Scientist: The target is a DUF3572 family protein from Labrys: MFRQTAGQAAQKQRAEEIATSALGFIAADEDRLNGFFTATGLSPDEIRSAAAKPGFLASVLQHVLSDEESAASFAAENGLSPEDLQRTAFQLGIRWD

The starting antibody Fv, numbered sequentially along its heavy (H:) and light (L:) chains, is: VH: EVQLVESGGGLVQPGGSLRLSCAASGFFFHLSKMNWVRQAPGKGLEWVGQIDAGKRGSTTHYAESVKGRFTISRDDSKNSLYLQMNSLKTEDTAVYYCARQTSNSKTKEVYWGQGTTVTVSS VL: DIVMTQTPLSLSVTPGQPASISCKSSQSLLDSDGHTLLNWVLQKPGQSPQRLIYEVSNLASGVPDRFSGSGSGTDFTLKISRVEAEDVGVYYCMQSLSPLTFGQGTKLEIK

Computed backbone of the complex, before any changes:
């Protein structure tokens, strides 16, 4: 009757919490927000519908981690190592190579 | 602190194979271009090959002396760089270093590991 | 491939005296961002290569200020204002504009 371990569910929830923090990180800075719209091709009026779709948080975190300065700033603000963020990205299905 | 730790070196006969690993920490590995560099006993530094950072599929480049025999790969989920060495020759005997090279850092500094020794001998 | 040529290949220096090492590249090392990607690396006896200077003249962390780098275009120089015993080893210039290439190395000894 057991399907998925509690540890796997907790890891995924933590990964989604980190990605939510990445959304806040972007939203707090106009240049970051504009960079996100440019990188994703979304317009401001599309953000609400995009946010309702599966994978939105992963795309936000992927954007934050695509630039060394933003990745380093985000990591520092959240007390995370580069390794923590790489692992989180993988858990959310983000792939670079 | 940027750290690079190579492992997997050892003694191998000519024609044999060996896989080297480099564990990376303290930087965003997926954004970094990574290199293998070697040094034969009593000789200078020789570039072996490079793997680019990238969003999809990493481009690799090799020195002519190892092309076709060596394969560089990376696993960004494990922050690890690999060198698969096949058809080894005695002239491949060297200390092998991994080196971090990035194109988008504020500093263009190249970081080095401590090296792992490969000996190819009958 | 960018060829790096060092001179001299060997240098014997009295303690406290200056030392100078030249490196020439076969082409400009200027990248598209305006950075000149010339590096100096020191390999002390029995050790791995360690960072010394990057982008021509910037000292890596922990490198004493008696080391300096200069140059432009294709001609570069490493200087040690007062050589100390701990400075013995082999000095390499290295370009990082393209796949890494190295000078032949300059062995520094104390006489």
């Amino acid at each position: 009757m057991f399907r998925q371990t509690a540890g796997q569910a907790a890891q995924k929830q933590r990964a989604e919490e980190i990605a939510t923090s990445a959304l806040g990180f972007i939203a707090a800075d106009e240049d970051r927000l504009n960079g996100f719209f440019t990188a994703t091709g979304l317009s401001p009026d599309e953000i609400r519908s995009a946010a309702a779709k599966p994978g939105f948080l992963a795309s936000v975190l992927q954007h934050v981690l695509s630039d060394e300065e933003s990745a380093a700033s985000f990591a520092a603000e959240n007390g995370l190592s580069p390794e923590d963020l790489q692992r989180t990205a993988f858990q959310l299905g983000i792939r670079w190579d | 602190e940027v750290q690079l730790v190579e492992s997997g070196g050892g003694l191998v006969q000519p024609g044999g194979s060996l896989r080297l690993s480099c564990a990376a920490s303290g930087f965003f590995f997926h954004l970094s271009k990574m290199n293998w560099v070697r040094q034969a006993p009593g000789k200078g530094l020789e570039w072996v090959g490079q793997i680019d950072a990238g969003k999809r599929g990493s481009t690799t480049h090799y020195a002519e002396s190892v092309k076709g025999r060596f394969t560089i790969s990376r696993d960004d989920s494990k922050n690890s760089l690999y060198l698969q060495m096949n058809s080894l020759k005695t002239e491949d005997t060297a200390v092998y270093y991994c080196a971090r090279q990035t194109s988008n850092s504020k500093t263009k500094e190249v970081y080095w590991g401590q090296g792992t020794t490969v000996t190819v001998s009958s | 491939d960018i060829v790096m040529t060092q001179t001299p290949l060997s240098l014997s220096v009295t303690p406290g005296q200056p030392a100078s090492i030249s490196c020439k590249s076969s082409q400009s090392l200027l990248d598209s961002d305006g950075h000149t990607l010339l590096n100096w690396v020191l390999q002390k006896p029995g050790q791995s290569p360690q960072r010394l200077i990057y982008e021509v003249s910037n000292l890596a962390s922990g490198v004493p200020d008696r080391f300096s780098g200069s140059g432009s275009g294709t001609d570069f120089t490493l200087k040690i204002s007062r050589v100390e015993a701990e400075d013995v080893g082999v000095y390499y210039c290295m370009q990082s504009l393209s796949p890494l290439t190295f000078g032949q190395g300059t062995k520094l000894e104390i006489k």

Colleague: All structures and binding effects here are computed estimates, with no experimental test behind them.

Scientist: What is the expected outcome of H:F27Y + H:H30F + H:K106N relative to the start?

Colleague: Binding is likely much impaired. In the start, H:His30 in CDR-H1 hydrogen-bonds to the backbone of target Leu65 and rests against target Trp96. H:Phe27 only grazes target Pro82, and H:Lys106 in CDR-H3 lies against target Glu69. The variant has no reliable modeled pose, and the three mutations cannot be judged separately here.

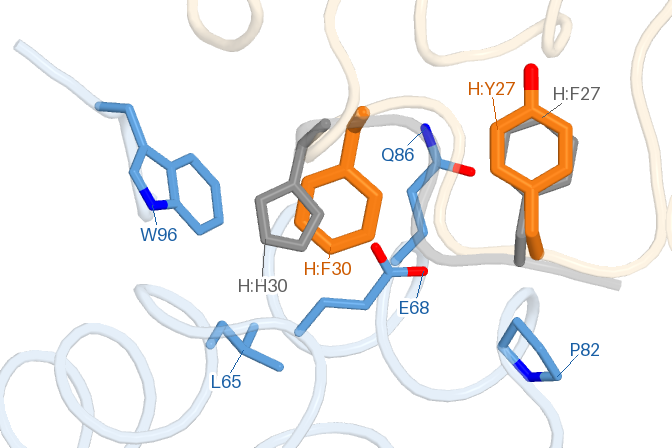
H:H30F and H:F27Y, with old side chains in gray, new ones in orange, and target residues including Leu65, Pro82 and Trp96 in blue. Only one of the repeated predictions is pictured each time, with dashes for its possible hydrogen bonds; only those that persist from model to model count as bonds in the text.

Scientist: What happens to binding in the H:F28T variant?

Colleague: It likely drops sharply. H:Phe28 in CDR-H1 nestles against Ala71, Ala72, Pro82 and Leu85, a nonpolar patch on the target's helices. Threonine is probably too small and polar to cover it, and no convincing complex emerges.

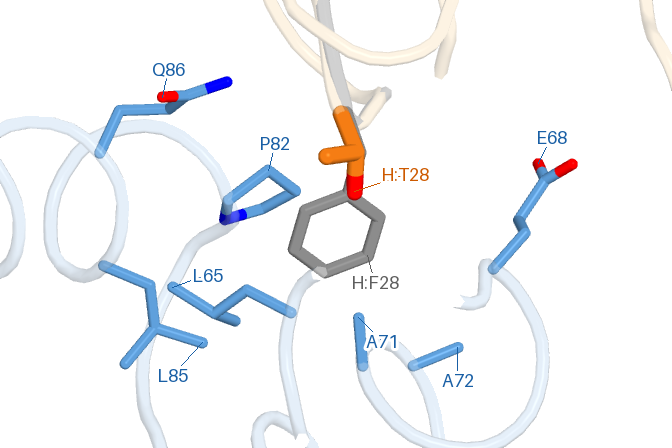
H:F28T laid onto the starting pose, near target Ala71, Ala72, Pro82 and Leu85.

Scientist: Is H:H30F alone enhancing, neutral or detrimental?

Colleague: Strongly detrimental, by prediction, and the antibody cannot be placed with confidence. Phenylalanine keeps a ring to offer target Trp96, but its side chain cannot hydrogen-bond to the target's Leu65 backbone, which may explain the loss.

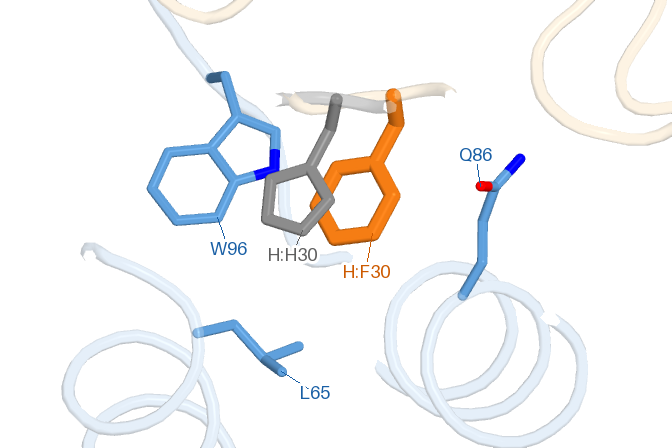
H:H30F beside target Leu65, Gln86 and Trp96.

Scientist: How should H:H30N compare with the start?

Colleague: Binding is likely far weaker, with no dependable pose. Asparagine can donate a hydrogen bond, so polarity alone seems insufficient. It may lack both histidine's reach toward target Leu65 and its ring surface for target Trp96.

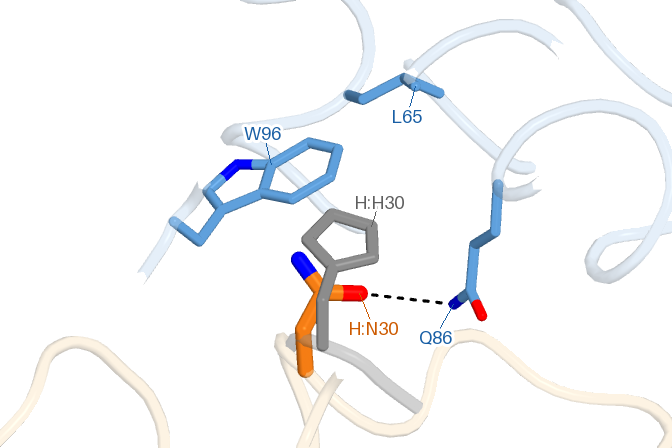
H:H30N beside target Leu65, Gln86 and Trp96.

Scientist: What happens with H:F28I + H:F29R + H:S58R?

Colleague: Predicted binding goes down steeply, and the binding position becomes uncertain. Neither H:Phe29 nor H:Ser58 in CDR-H2 touches the target consistently in the start. Branched isoleucine may fit the nonpolar patch less well than the flat H:Phe28 ring, though the arginines could also disturb the loops.

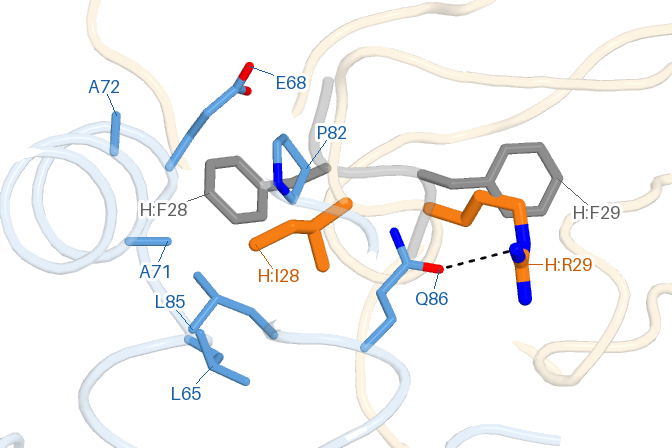
H:F28I and H:F29R, with target Ala71, Ala72, Pro82 and Leu85.

Scientist: How would you classify H:G57Y?

Colleague: Likely neutral. This CDR-H2 position makes no lasting target contact as either glycine or tyrosine. Framework H:Asp76 stops resting against target Asp97, with no evident net effect. The start remains the current lead.

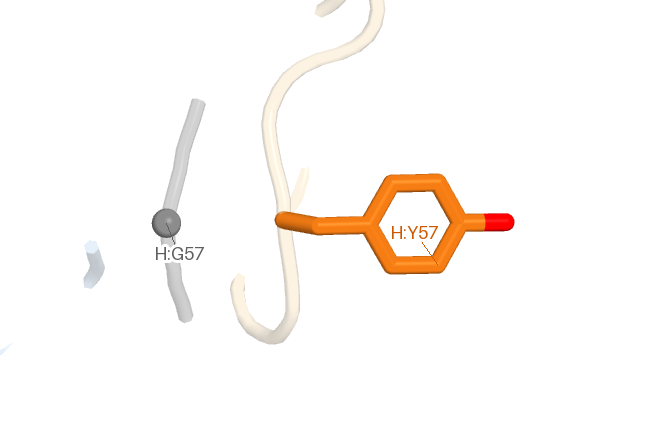
H:G57Y, with no target residue near enough to be drawn.

Scientist: What is the expected outcome of H:F28Q?

Colleague: Binding is likely severely impaired, and the complex cannot be modeled reliably. Glutamine is longer than threonine, but its flexible, polar side chain is presumably a poor substitute for a ring against the target's alanines, Pro82 and Leu85.

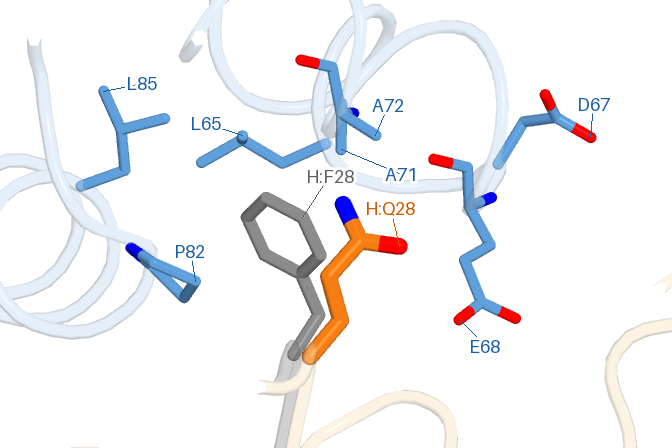
H:F28Q laid onto the starting pose, near target Ala71, Ala72, Pro82 and Leu85.

Scientist: What does H:G26E + H:F29L + H:H30Y do to binding?

Colleague: It likely falls a long way. The H:Gly26 backbone originally hydrogen-bonds to target Glu83, so glutamate could bring like charges together and restrict the loop's shape. Replacing H:Phe29 might alter the loop's internal support, while tyrosine changes the ring facing target Leu65 and Trp96. There is no trustworthy pose, and no single mutation can be blamed.

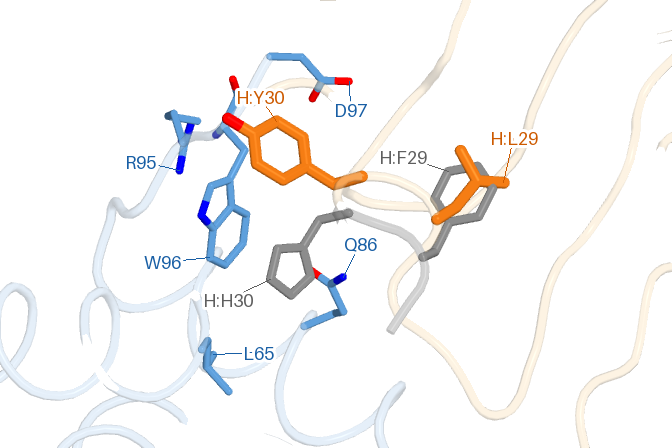
H:H30Y and H:F29L laid onto the starting pose, with target Leu65, Gln86 and Trp96.

Scientist: Is H:L31K enhancing, neutral or detrimental?

Colleague: It is predicted to be highly detrimental. H:Leu31 in CDR-H1 lies along target Ser66, Asp67 and Glu68. Lysine might seem suited to those acids, yet it yields no settled pose. Leucine's snug fit probably matters more here than an opposite charge.

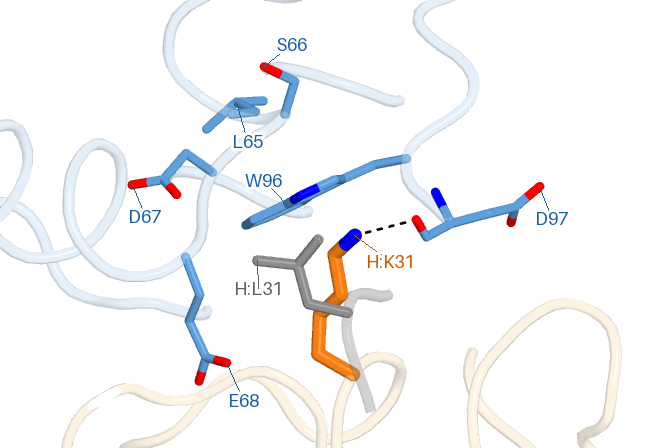
H:L31K beside target Ser66, Asp67 and Glu68.

Scientist: How should H:F27M + H:G54I + H:S105Y compare with the current lead?

Colleague: Binding is likely comparable. H:Gly54 in CDR-H2 only brushes target Trp96 and Asp97, whereas isoleucine packs against both. H:Met27 stays marginal, like the phenylalanine it replaces, and H:105 has no regular contact either way. H:Asp76 loses both its packing and its like-charge encounter with target Asp97. These effects may be small or may cancel, and none of the mutations is kept.

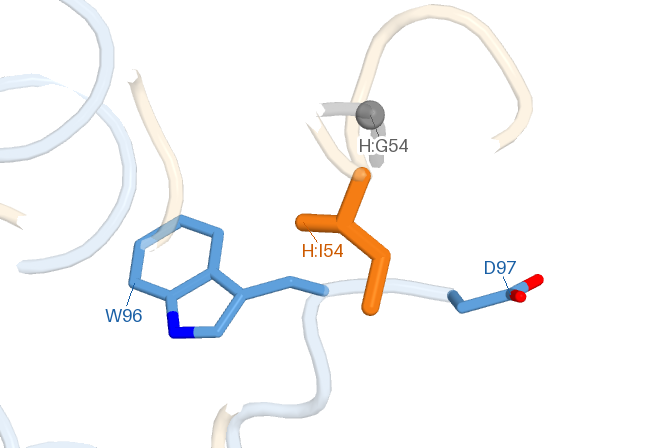
H:G54I beside target Trp96 and Asp97.

Scientist: What happens in the H:H30Y + H:N104S + L:S98D variant?

Colleague: Binding likely goes up, and this becomes the current lead. H:Tyr30 keeps the bond to the target's Leu65 backbone and the Trp96 contact, adding packing against target Leu65 and Gln86. In CDR-H3, H:Asn104 simply leans on target Glu68, whereas H:Ser104 hydrogen-bonds to it through the backbone and also bonds to target Glu69. Neighboring H:Ser103 gains hydrogen bonds to Glu68, and H:Asp76 leaves target Asp97. L:98 in CDR-L3 has no stable target contact before or after. Small hydroxyl side chains plausibly suit the glutamates, but this variant alone cannot assign credit.

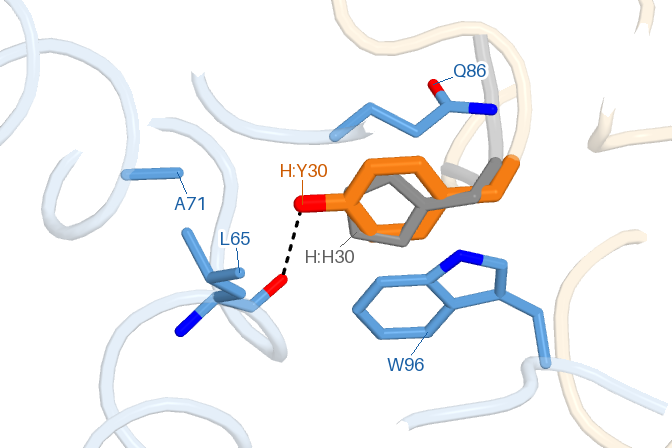
H:H30Y beside target Leu65, Ala71, Gln86 and Trp96.

Scientist: How would you classify H:Y30V on that lead?

Colleague: Detrimental, in the predictions. Valine still meets target Gln86 and Trp96 but loses the bond to target Leu65, and the H:Ser104 backbone bond to target Glu68 also disappears. The backbones of H:Val30 and H:Phe29 now bond to Gln86, H:Leu31 reaches Leu65, and H:Lys55 bonds to the target's Ser66 backbone. Those new contacts apparently compensate only in part.

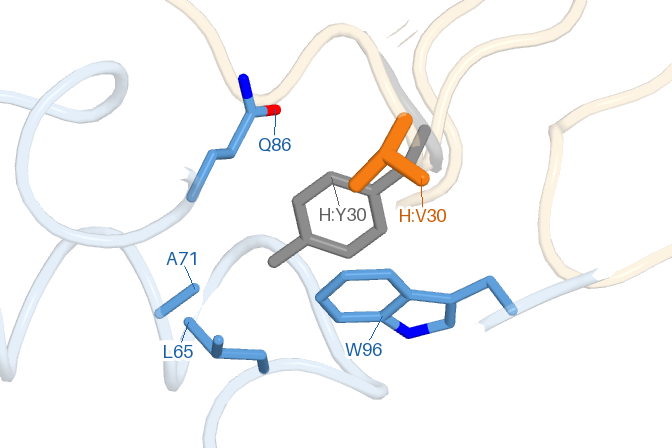
H:Y30V beside target Leu65, Ala71, Gln86 and Trp96.

Scientist: What is expected of H:Y30A relative to the current lead?

Colleague: Binding is likely greatly impaired, with no well-defined complex. Alanine's methyl group cannot supply tyrosine's hydrogen bond and is probably too small to preserve even the packing that valine retains.

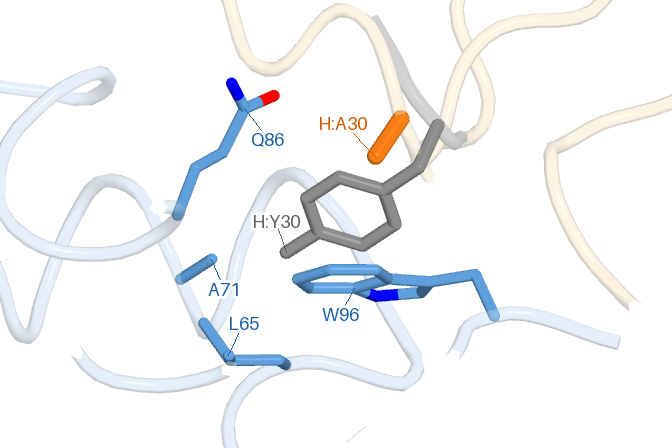
H:Y30A beside target Leu65, Ala71, Gln86 and Trp96.

Scientist: What happens to binding with H:Y30H?

Colleague: It likely rises, making this the current lead. Histidine keeps the bond to the target's Leu65 backbone and the Trp96 contact while giving up tyrosine's extra packing, so the contacts do not explain the gain. The lead now differs from the start only by H:N104S + L:S98D, which ties the earlier predicted improvement to that pair.

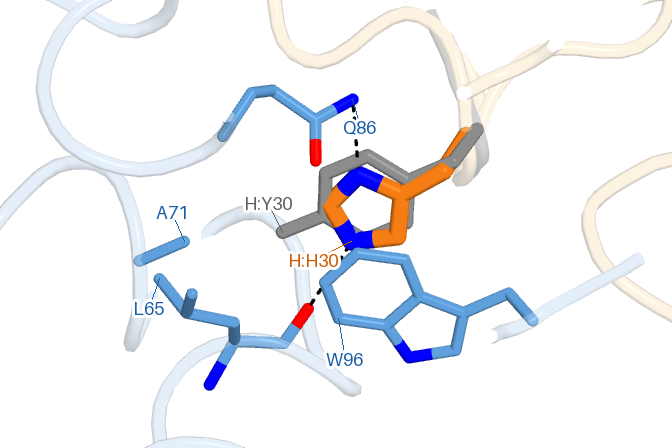
H:Y30H beside target Leu65, Ala71, Gln86 and Trp96.

Scientist: In this background, is H:H30F enhancing, neutral or detrimental?

Colleague: It is again predicted to be strongly detrimental, leaving no reliable pose. Even with the altered CDR-H3, a ring that cannot donate a hydrogen bond seems poorly suited to the spot beside the target's Leu65 backbone.

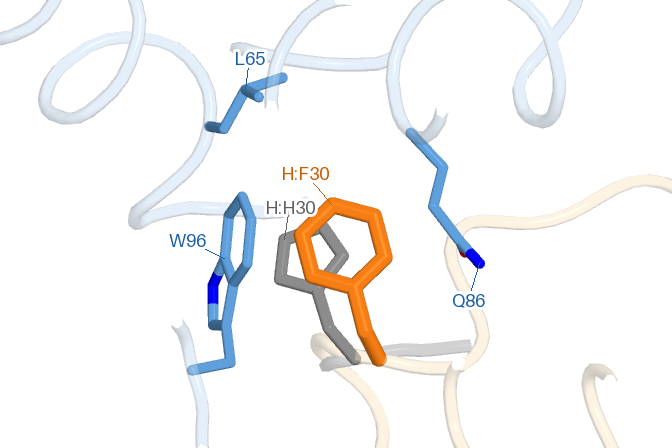
H:H30F with target Leu65, Gln86 and Trp96.

Scientist: How should H:G54P compare with the current lead?

Colleague: Binding is likely improved, and the mutation is kept. Proline sits against Trp96 and Asp97 in the target's terminal loop, which glycine hardly reaches. Next door, H:Lys55 gains a hydrogen bond to the target's Ser66 backbone, while framework H:Ser77 loses contact with target Phe90. Isoleucine at H:54 makes similar contacts without a net gain, albeit alongside other mutations, so proline may also help by stiffening CDR-H2.

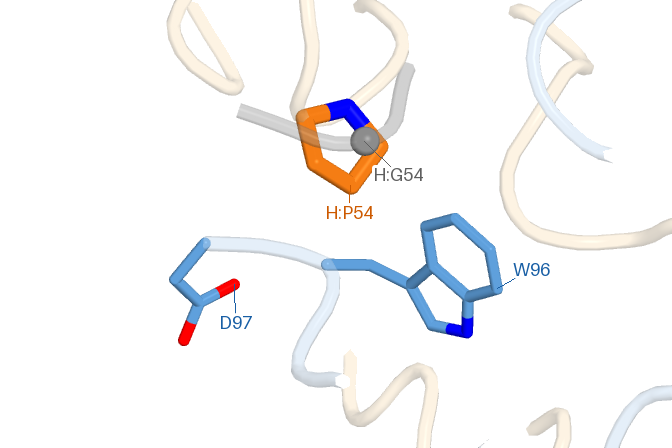
H:G54P beside target Trp96 and Asp97.

Scientist: What happens to binding with H:F28Y?

Colleague: It likely goes down. Tyrosine stays against target Ala71, Pro82 and Leu85 and adds a hydrogen bond to the Ala71 backbone, but loses contact with target Ala72. The new bond may not repay the cost of fitting a hydroxyl into this nonpolar patch, and H:Phe28 stays.

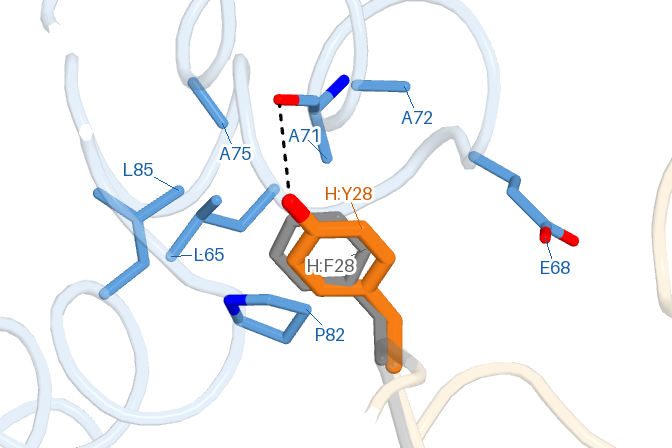
H:F28Y beside target Ala71, Ala72, Pro82 and Leu85.

Scientist: Which design is best overall?

Colleague: The one carrying H:G54P + H:N104S + L:S98D, which has a confidently modeled interface and is predicted to bind far better than the start: VH: EVQLVESGGGLVQPGGSLRLSCAASGFFFHLSKMNWVRQAPGKGLEWVGQIDAPKRGSTTHYAESVKGRFTISRDDSKNSLYLQMNSLKTEDTAVYYCARQTSSSKTKEVYWGQGTTVTVSS VL: DIVMTQTPLSLSVTPGQPASISCKSSQSLLDSDGHTLLNWVLQKPGQSPQRLIYEVSNLASGVPDRFSGSGSGTDFTLKISRVEAEDVGVYYCMQSLDPLTFGQGTKLEIK

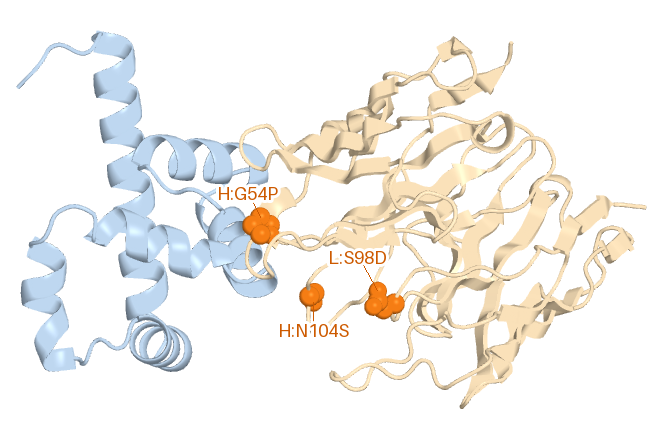
The final complex, with the target in pale blue, the binder in pale orange and the side chains that differ from the start as orange spheres.

Scientist: What does this target want from a binder?

Colleague: The predictions favor a closely fitted CDR-H1: phenylalanine at H:28 on the target's nonpolar helical patch, histidine at H:30 bonding to the target's Leu65 backbone beside Trp96, and leucine at H:31. In the best design, H:Gly26 keeps its backbone bond to target Glu83, and H:His30 and framework H:Asn79 both bond to target Gln86.

Around that core, they favor proline at H:54 against the target's terminal loop and polar CDR-H3 residues facing its glutamates. Target Glu68 takes a salt bridge from H:Arg100 and a hydrogen bond from H:Ser103, while target Glu69 bonds to H:Ser104 and the H:Ser105 backbone. Those contacts make H:N104S a likelier contributor than L:S98D, though the two are never separated.

The predictions argue against smaller or more polar replacements at H:28 and against lysine at H:31. At H:30, tyrosine is a second choice and valine is poorer, while phenylalanine, asparagine and alanine are best avoided. Added bulk at positions that miss the target, such as H:57, brings no expected benefit.